Designing a nanobody against a winged helix-turn-helix regulator

The target is a bacterial winged helix-turn-helix transcriptional regulator.

Target sequence: MFERCLYFNSNALVRKVNQTWKQAFKEVGLSPSHAYLLRLVIATPGLSQQMIADELNLEKSTVTRFIDKMEGEGYLTREILSNRQTREHNIYPTDKALALSDKLEAIGDRLYADMLNAVGDDDLKQLVSALRQTSEKF

Starting nanobody, numbered sequentially rather than by an antibody scheme: QVQLVESGGGLVRPGGSLRLSCAASGSVGRIYSWGWYRQAPGKQRELVARIYWIGITNYADSVKGRFTISRDNAKNAVYLQMNSLKPEDTAVYYCNALIYQGSFEDYWGQGTQVTVSS

Predicted structure:
Amino acid sequence: MFERCLYFNSNALVRKVNQTWKQAFKEVGLSPSHAYLLRLVIATPGLSQQMIADELNLEKSTVTRFIDKMEGEGYLTREILSNRQTREHNIYPTDKALALSDKLEAIGDRLYADMLNAVGDDDLKQLVSALRQTSEKF
Amino acid sequence: QVQLVESGGGLVRPGGSLRLSCAASGSVGRIYSWGWYRQAPGKQRELVARIYWIGITNYADSVKGRFTISRDNAKNAVYLQMNSLKPEDTAVYYCNALIYQGSFEDYWGQGTQVTVSS
Repeated sequence: MFERCLYFNSNALVRKVNQTWKQAFKEVGLSPSHAYLLRLVIATPGLSQQMIADELNLEKSTVTRFIDKMEGEGYLTREILSNRQTREHNIYPTDKALALSDKLEAIGDRLYADMLNAVGDDDLKQLVSALRQTSEKF
Repeated sequence: QVQLVESGGGLVRPGGSLRLSCAASGSVGRIYSWGWYRQAPGKQRELVARIYWIGITNYADSVKGRFTISRDNAKNAVYLQMNSLKPEDTAVYYCNALIYQGSFEDYWGQGTQVTVSS
């Protein structure tokens, strides 16, 4: 009945994707959202909260709550690096987060491999590209 | 020990262009980001532009659209293309690299003078 509807189909897909990702990141005791925050900050230390929000396509208030949670669990810290001689307040991973990095990336790699197997290389690439391009039109 | 060496500063007229370069030498681990900072006499050092490992960039509002940061990871180098220069851009420009060696630490170049004057 709703086969042409972007809202219906995207939400149906997202529910299945979220369930799969949630199950995968249980291994490290993180939600997918928190895991992706950590992966971004580990790969790119020193981003501001606004820059993180932009990269994750999230509201700044949501990112603030995620950072607060991860800081409270000892994964992230808000720092001003004193030898910059400025008062920049940016987000850095702790040693605890850095120690988890290989496991986080391995889970991500496994999920990607599972999607390639289920969807096919060309189809997955085309789908992700179409999603990214369509998202930019809103 | 990591050393950053800057070049490309000088005197230029308003509206002109300069390109700053900075290269890292020594036992360089992974460089997580590069920055260009500037300090005018009597003012605090300020961020001009930063480029992160995954390609994210950040610019001060005063330079957006006129300055472009870029890097060459193979050469451990960062660049700042400065177009449409204004007298307000006059400052000492410092190269910065963020490196992890037991903690995240900034490394700084010696600075290069940029003077924009008629």

Every structure and outcome here is a computed prediction, not a measurement.

What happens when the binder's CDR2 takes the substitution R50W?

Result: Predicted binding is far weaker than for the starting design, which remains the current lead. R50 sits near another positive charge, target R84. Tryptophan removes that pairing, yet the variant cannot be placed reliably on the target, perhaps because the ring is too bulky.

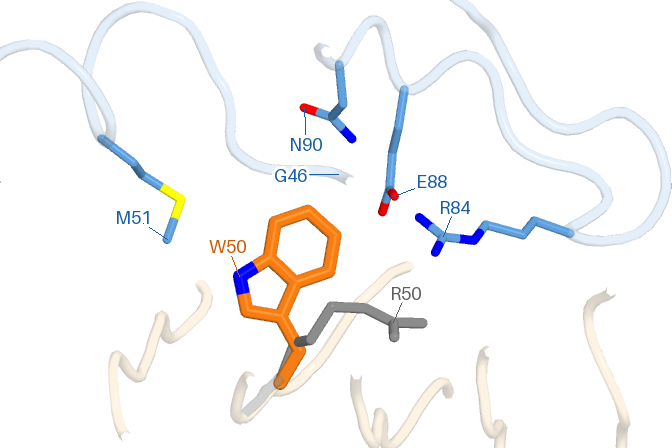
R50W near target M51 and R84, with the old side chain gray, the new one orange and target residues blue. In every panel, a dashed line is a polar contact in that particular model; some don't hold up in repeat predictions, and the text doesn't count them.

How does the binder fare with Y32L in CDR1 and L98I in CDR3?

Result: It comes out far behind in the prediction. Both original side chains rest on target P45, and binder L98 also meets target Y92. The variant has no dependable pose, and either change of shape could be responsible.

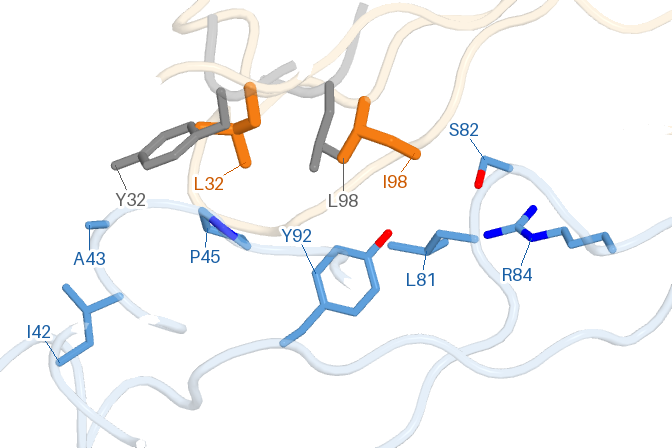
Y32L and L98I beside target P45 and Y92.

What if Y32L is paired with Y52D in CDR2?

Result: The pair is predicted to destabilize the complex greatly. Binder Y52 lies against target T44, L47 and M51, a largely nonpolar patch where burying aspartate's charge would probably be costly. No clear pose emerges, and the two effects cannot be separated.

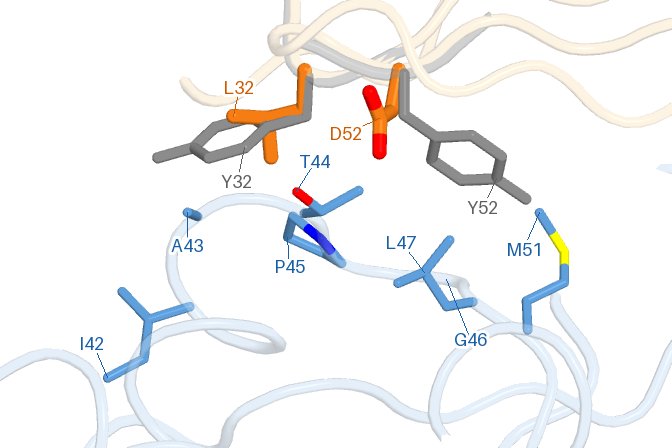
Y32L and Y52D with target T44, P45, L47 and M51.

Where does a step combining Y52N and I56K in CDR2 lead?

Result: Predicted binding is much weaker, and the binder's placement is uncertain. Binder I56 touches target L47 and E55, next to the patch under Y52. Lysine could in principle pair with E55, but both substitutions put polar groups where nonpolar packing may matter more.

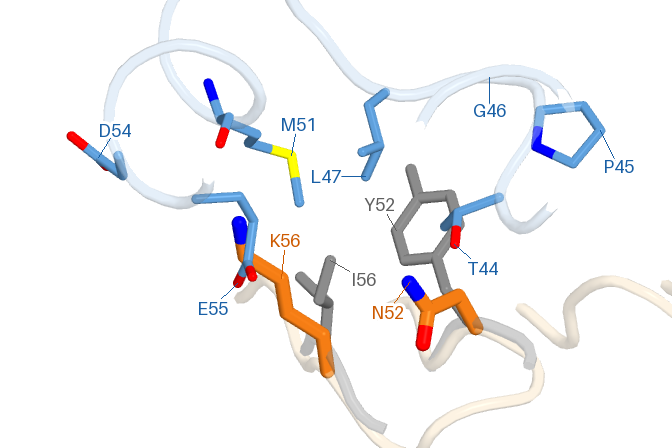
Y52N and I56K near target L47, M51 and E55.

What does L98R do in the binder's CDR3?

Result: It falls far behind in the prediction, with no convincing pose. Leucine fits against the rings of target P45 and Y92, a setting that likely suits a long, charged arginine poorly.

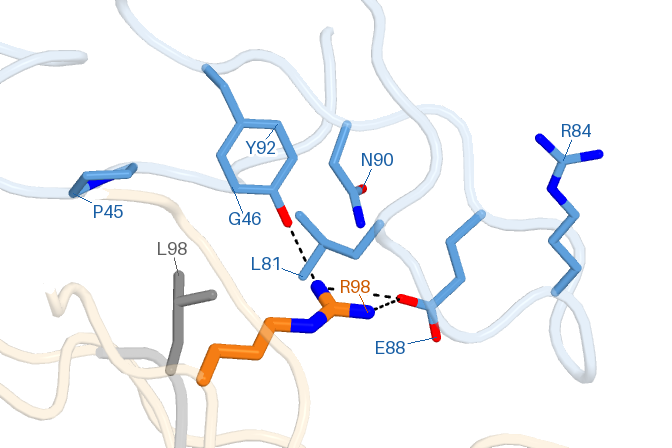
L98R among target P45, R84 and Y92.

How do Y100I and F104L, both in CDR3, affect the complex?

Result: They are predicted to destabilize it severely. Binder Y100 hydrogen-bonds to target D95 and leans on target L98, whereas isoleucine loses the bond and only grazes the leucine. At binder position 104, leucine keeps target P45 and P93 but misses target Y92 and L98. Binder L98 also slips off Y92. The smaller side chains seem to underfill this surface, though neither is tested alone.

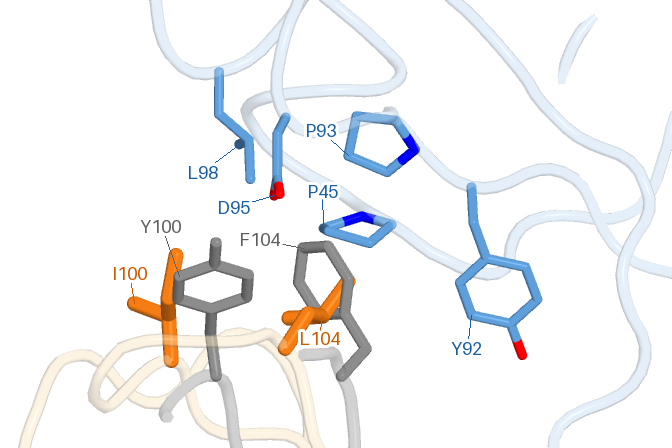
Y100I and F104L facing target P45, Y92, P93, D95 and L98.

What about Y52I on its own?

Result: Predicted binding is far weaker, and no trustworthy pose is found. Isoleucine is hydrophobic, so nonpolar character alone apparently cannot replace tyrosine against target T44, L47 and M51.

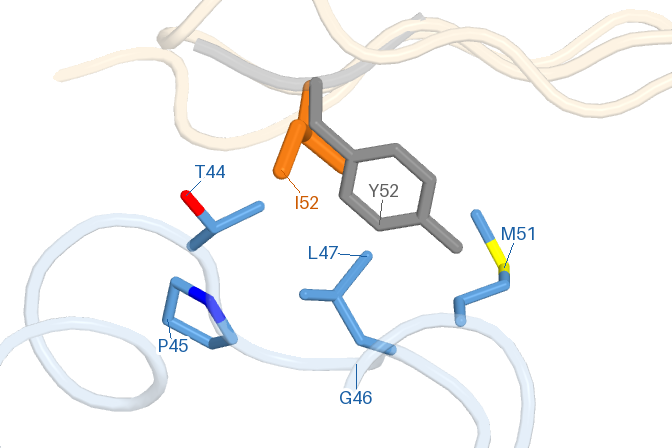
Y52I next to target T44, L47 and M51.

What follows from R30F in CDR1?

Result: The variant comes out ahead in the prediction and becomes the current lead. R30 only brushes target A43, and F30 makes no lasting contact, so direct contacts do not explain the gain. Elsewhere, binder W53 gains a hydrogen bond to the backbone of target I42, Y32 reaches target L98, and Y52 trades target L47 and M51 for P45, while I54 leaves target T44. The effect may be indirect, through the way the loops settle.

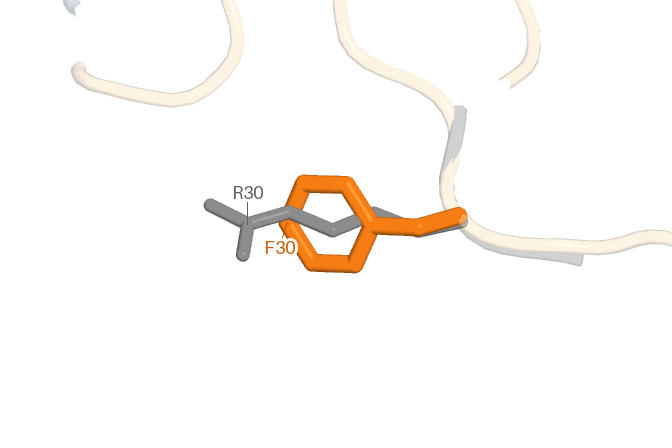
R30F, with no target residue near enough to draw.

With F30 in place, what does Y52F do?

Result: Predicted binding is much weaker. Tyrosine contacts target T44 and P45, whereas phenylalanine, in a shifted pose, meets T44, G46, L47 and M51. Binder R50 leaves target R84 and hydrogen-bonds to the G46 backbone, but Y32 loses target L98 and W53 no longer rests on target I42. Only a hydroxyl is removed, which suggests that it helps set the pose.

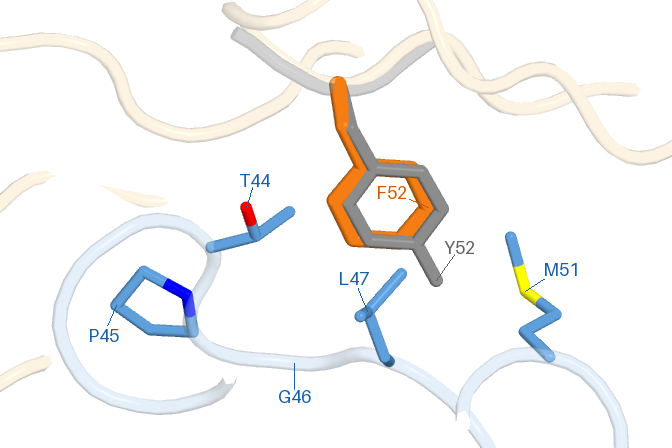
Y52F alongside target T44, P45, G46, L47 and M51.

How does the next step, F104W with Y107N in CDR3, turn out?

Result: The pair is predicted to stabilize the complex, and both substitutions join R30F in the current lead. W104 keeps target P45, Y92 and P93, gives up target L98, and adds a hydrogen bond to the P93 backbone. Tryptophan has a ring NH donor that phenylalanine lacks. Binder Y100 also gains packing against target D95, while neither residue at binder position 107 holds a contact. W104 is the likelier contributor, but no variant isolates it.

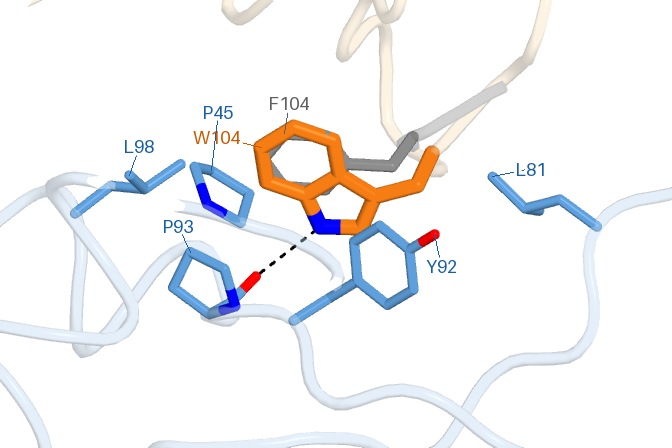
F104W with target P45, Y92, P93 and L98.

What changes with L98M in the binder?

Result: Predicted binding is weaker. Methionine touches target P45 and Y92 just as leucine does, so the contacts leave the loss unexplained. Its more flexible chain may cost more to hold still.

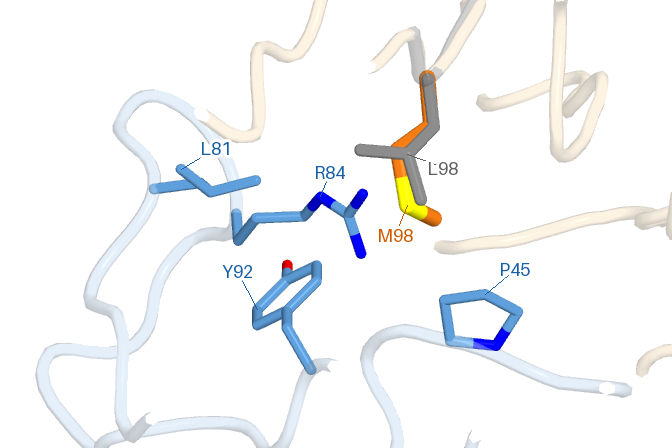
L98M near target P45 and Y92.

What is the effect of Y100V in CDR3?

Result: It lands far behind the current lead in the prediction. Tyrosine's hydrogen bond to target D95 and its packing against target D95 and L98 disappear, and the binder shifts. Valine has no hydroxyl and is probably too short to reach them.

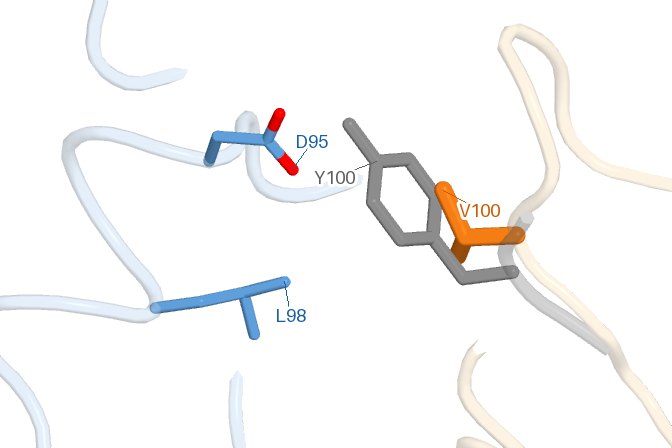
Y100V shown with target D95 and L98.

How does CDR2 respond to I54N?

Result: The substitution is predicted to destabilize the complex greatly, leaving the pose unresolved. In the current lead, I54 sits against target A43, whose methyl group plausibly favors a hydrocarbon neighbor over a polar amide.

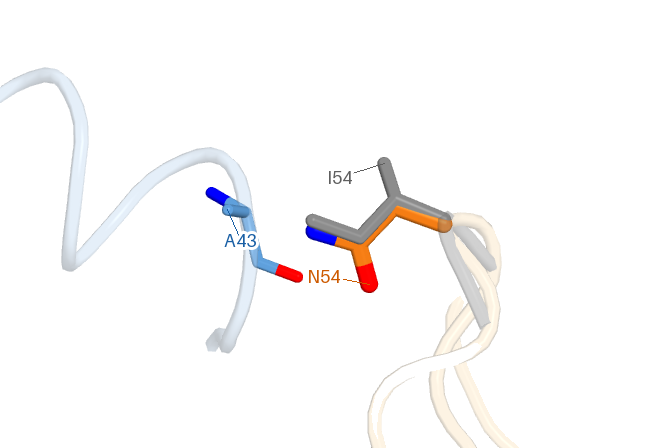
I54N beside target A43.

What does R50I do in the same loop?

Result: Predicted binding is essentially unchanged, and the current lead keeps R50. Isoleucine removes the positive charge near target R84 but forms no stable contact. That repulsion therefore seems minor, and the R50W outcome more likely reflects adding tryptophan than losing arginine.

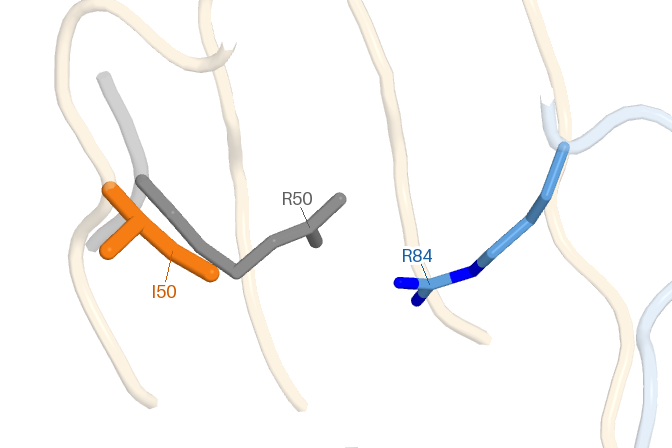
R50I shown with target R84.

And what happens when L98R is made in the binder carrying F30, W104 and N107?

Result: Predicted binding is again far weaker, with no reliable placement. In both backgrounds, the site against target P45 and Y92 appears to disfavor a long, charged side chain.

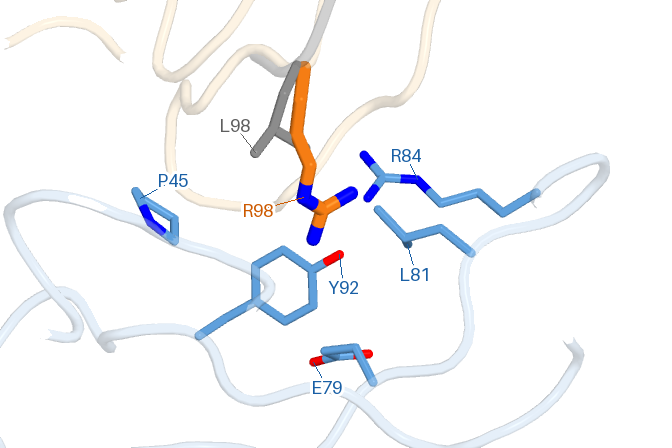
L98R with target P45, L81, R84 and Y92.

The best design carries R30F, F104W and Y107N. It comes out far ahead of the start in the prediction, and its interface is modelled with confidence.

Final sequence: QVQLVESGGGLVRPGGSLRLSCAASGSVGFIYSWGWYRQAPGKQRELVARIYWIGITNYADSVKGRFTISRDNAKNAVYLQMNSLKPEDTAVYYCNALIYQGSWEDNWGQGTQVTVSS

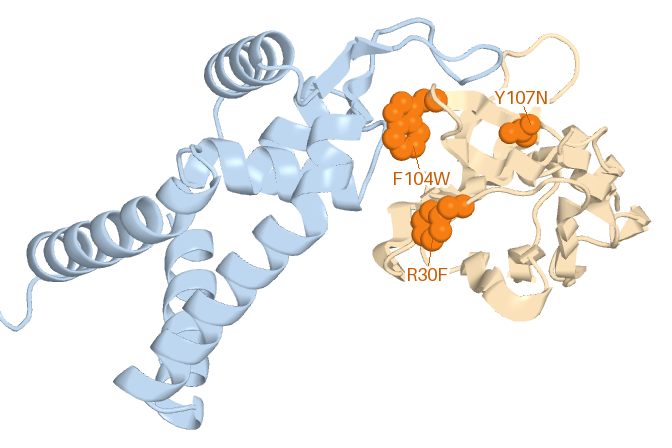
The final complex, with the target pale blue, the binder pale orange and the side chains from R30F, F104W and Y107N as orange spheres.

The predictions favor a binder that surrounds target P45 with aromatic and nonpolar side chains: Y32, Y52, L98 and W104. Tyrosine at 52 and leucine at 98 outperform even their close relatives, phenylalanine and methionine. Around this core, the favored binder has large rings that also form hydrogen bonds: Y100 to target D95, W104 to the target P93 backbone, and W53 to the backbone of target I42 and A43. Binder I54 and I56 cover target A43 and T44. Binder D106 forms a salt bridge with target R84, and framework W108 lies against target N83 and R84, though neither is varied here.

The predictions also favor phenylalanine over arginine at binder position 30, despite its lack of direct contact, and accept arginine or isoleucine at 50. They argue against tryptophan at 50, arginine at 98, a polar amide at 54, and a short aliphatic side chain in place of the tyrosine at 52 or 100.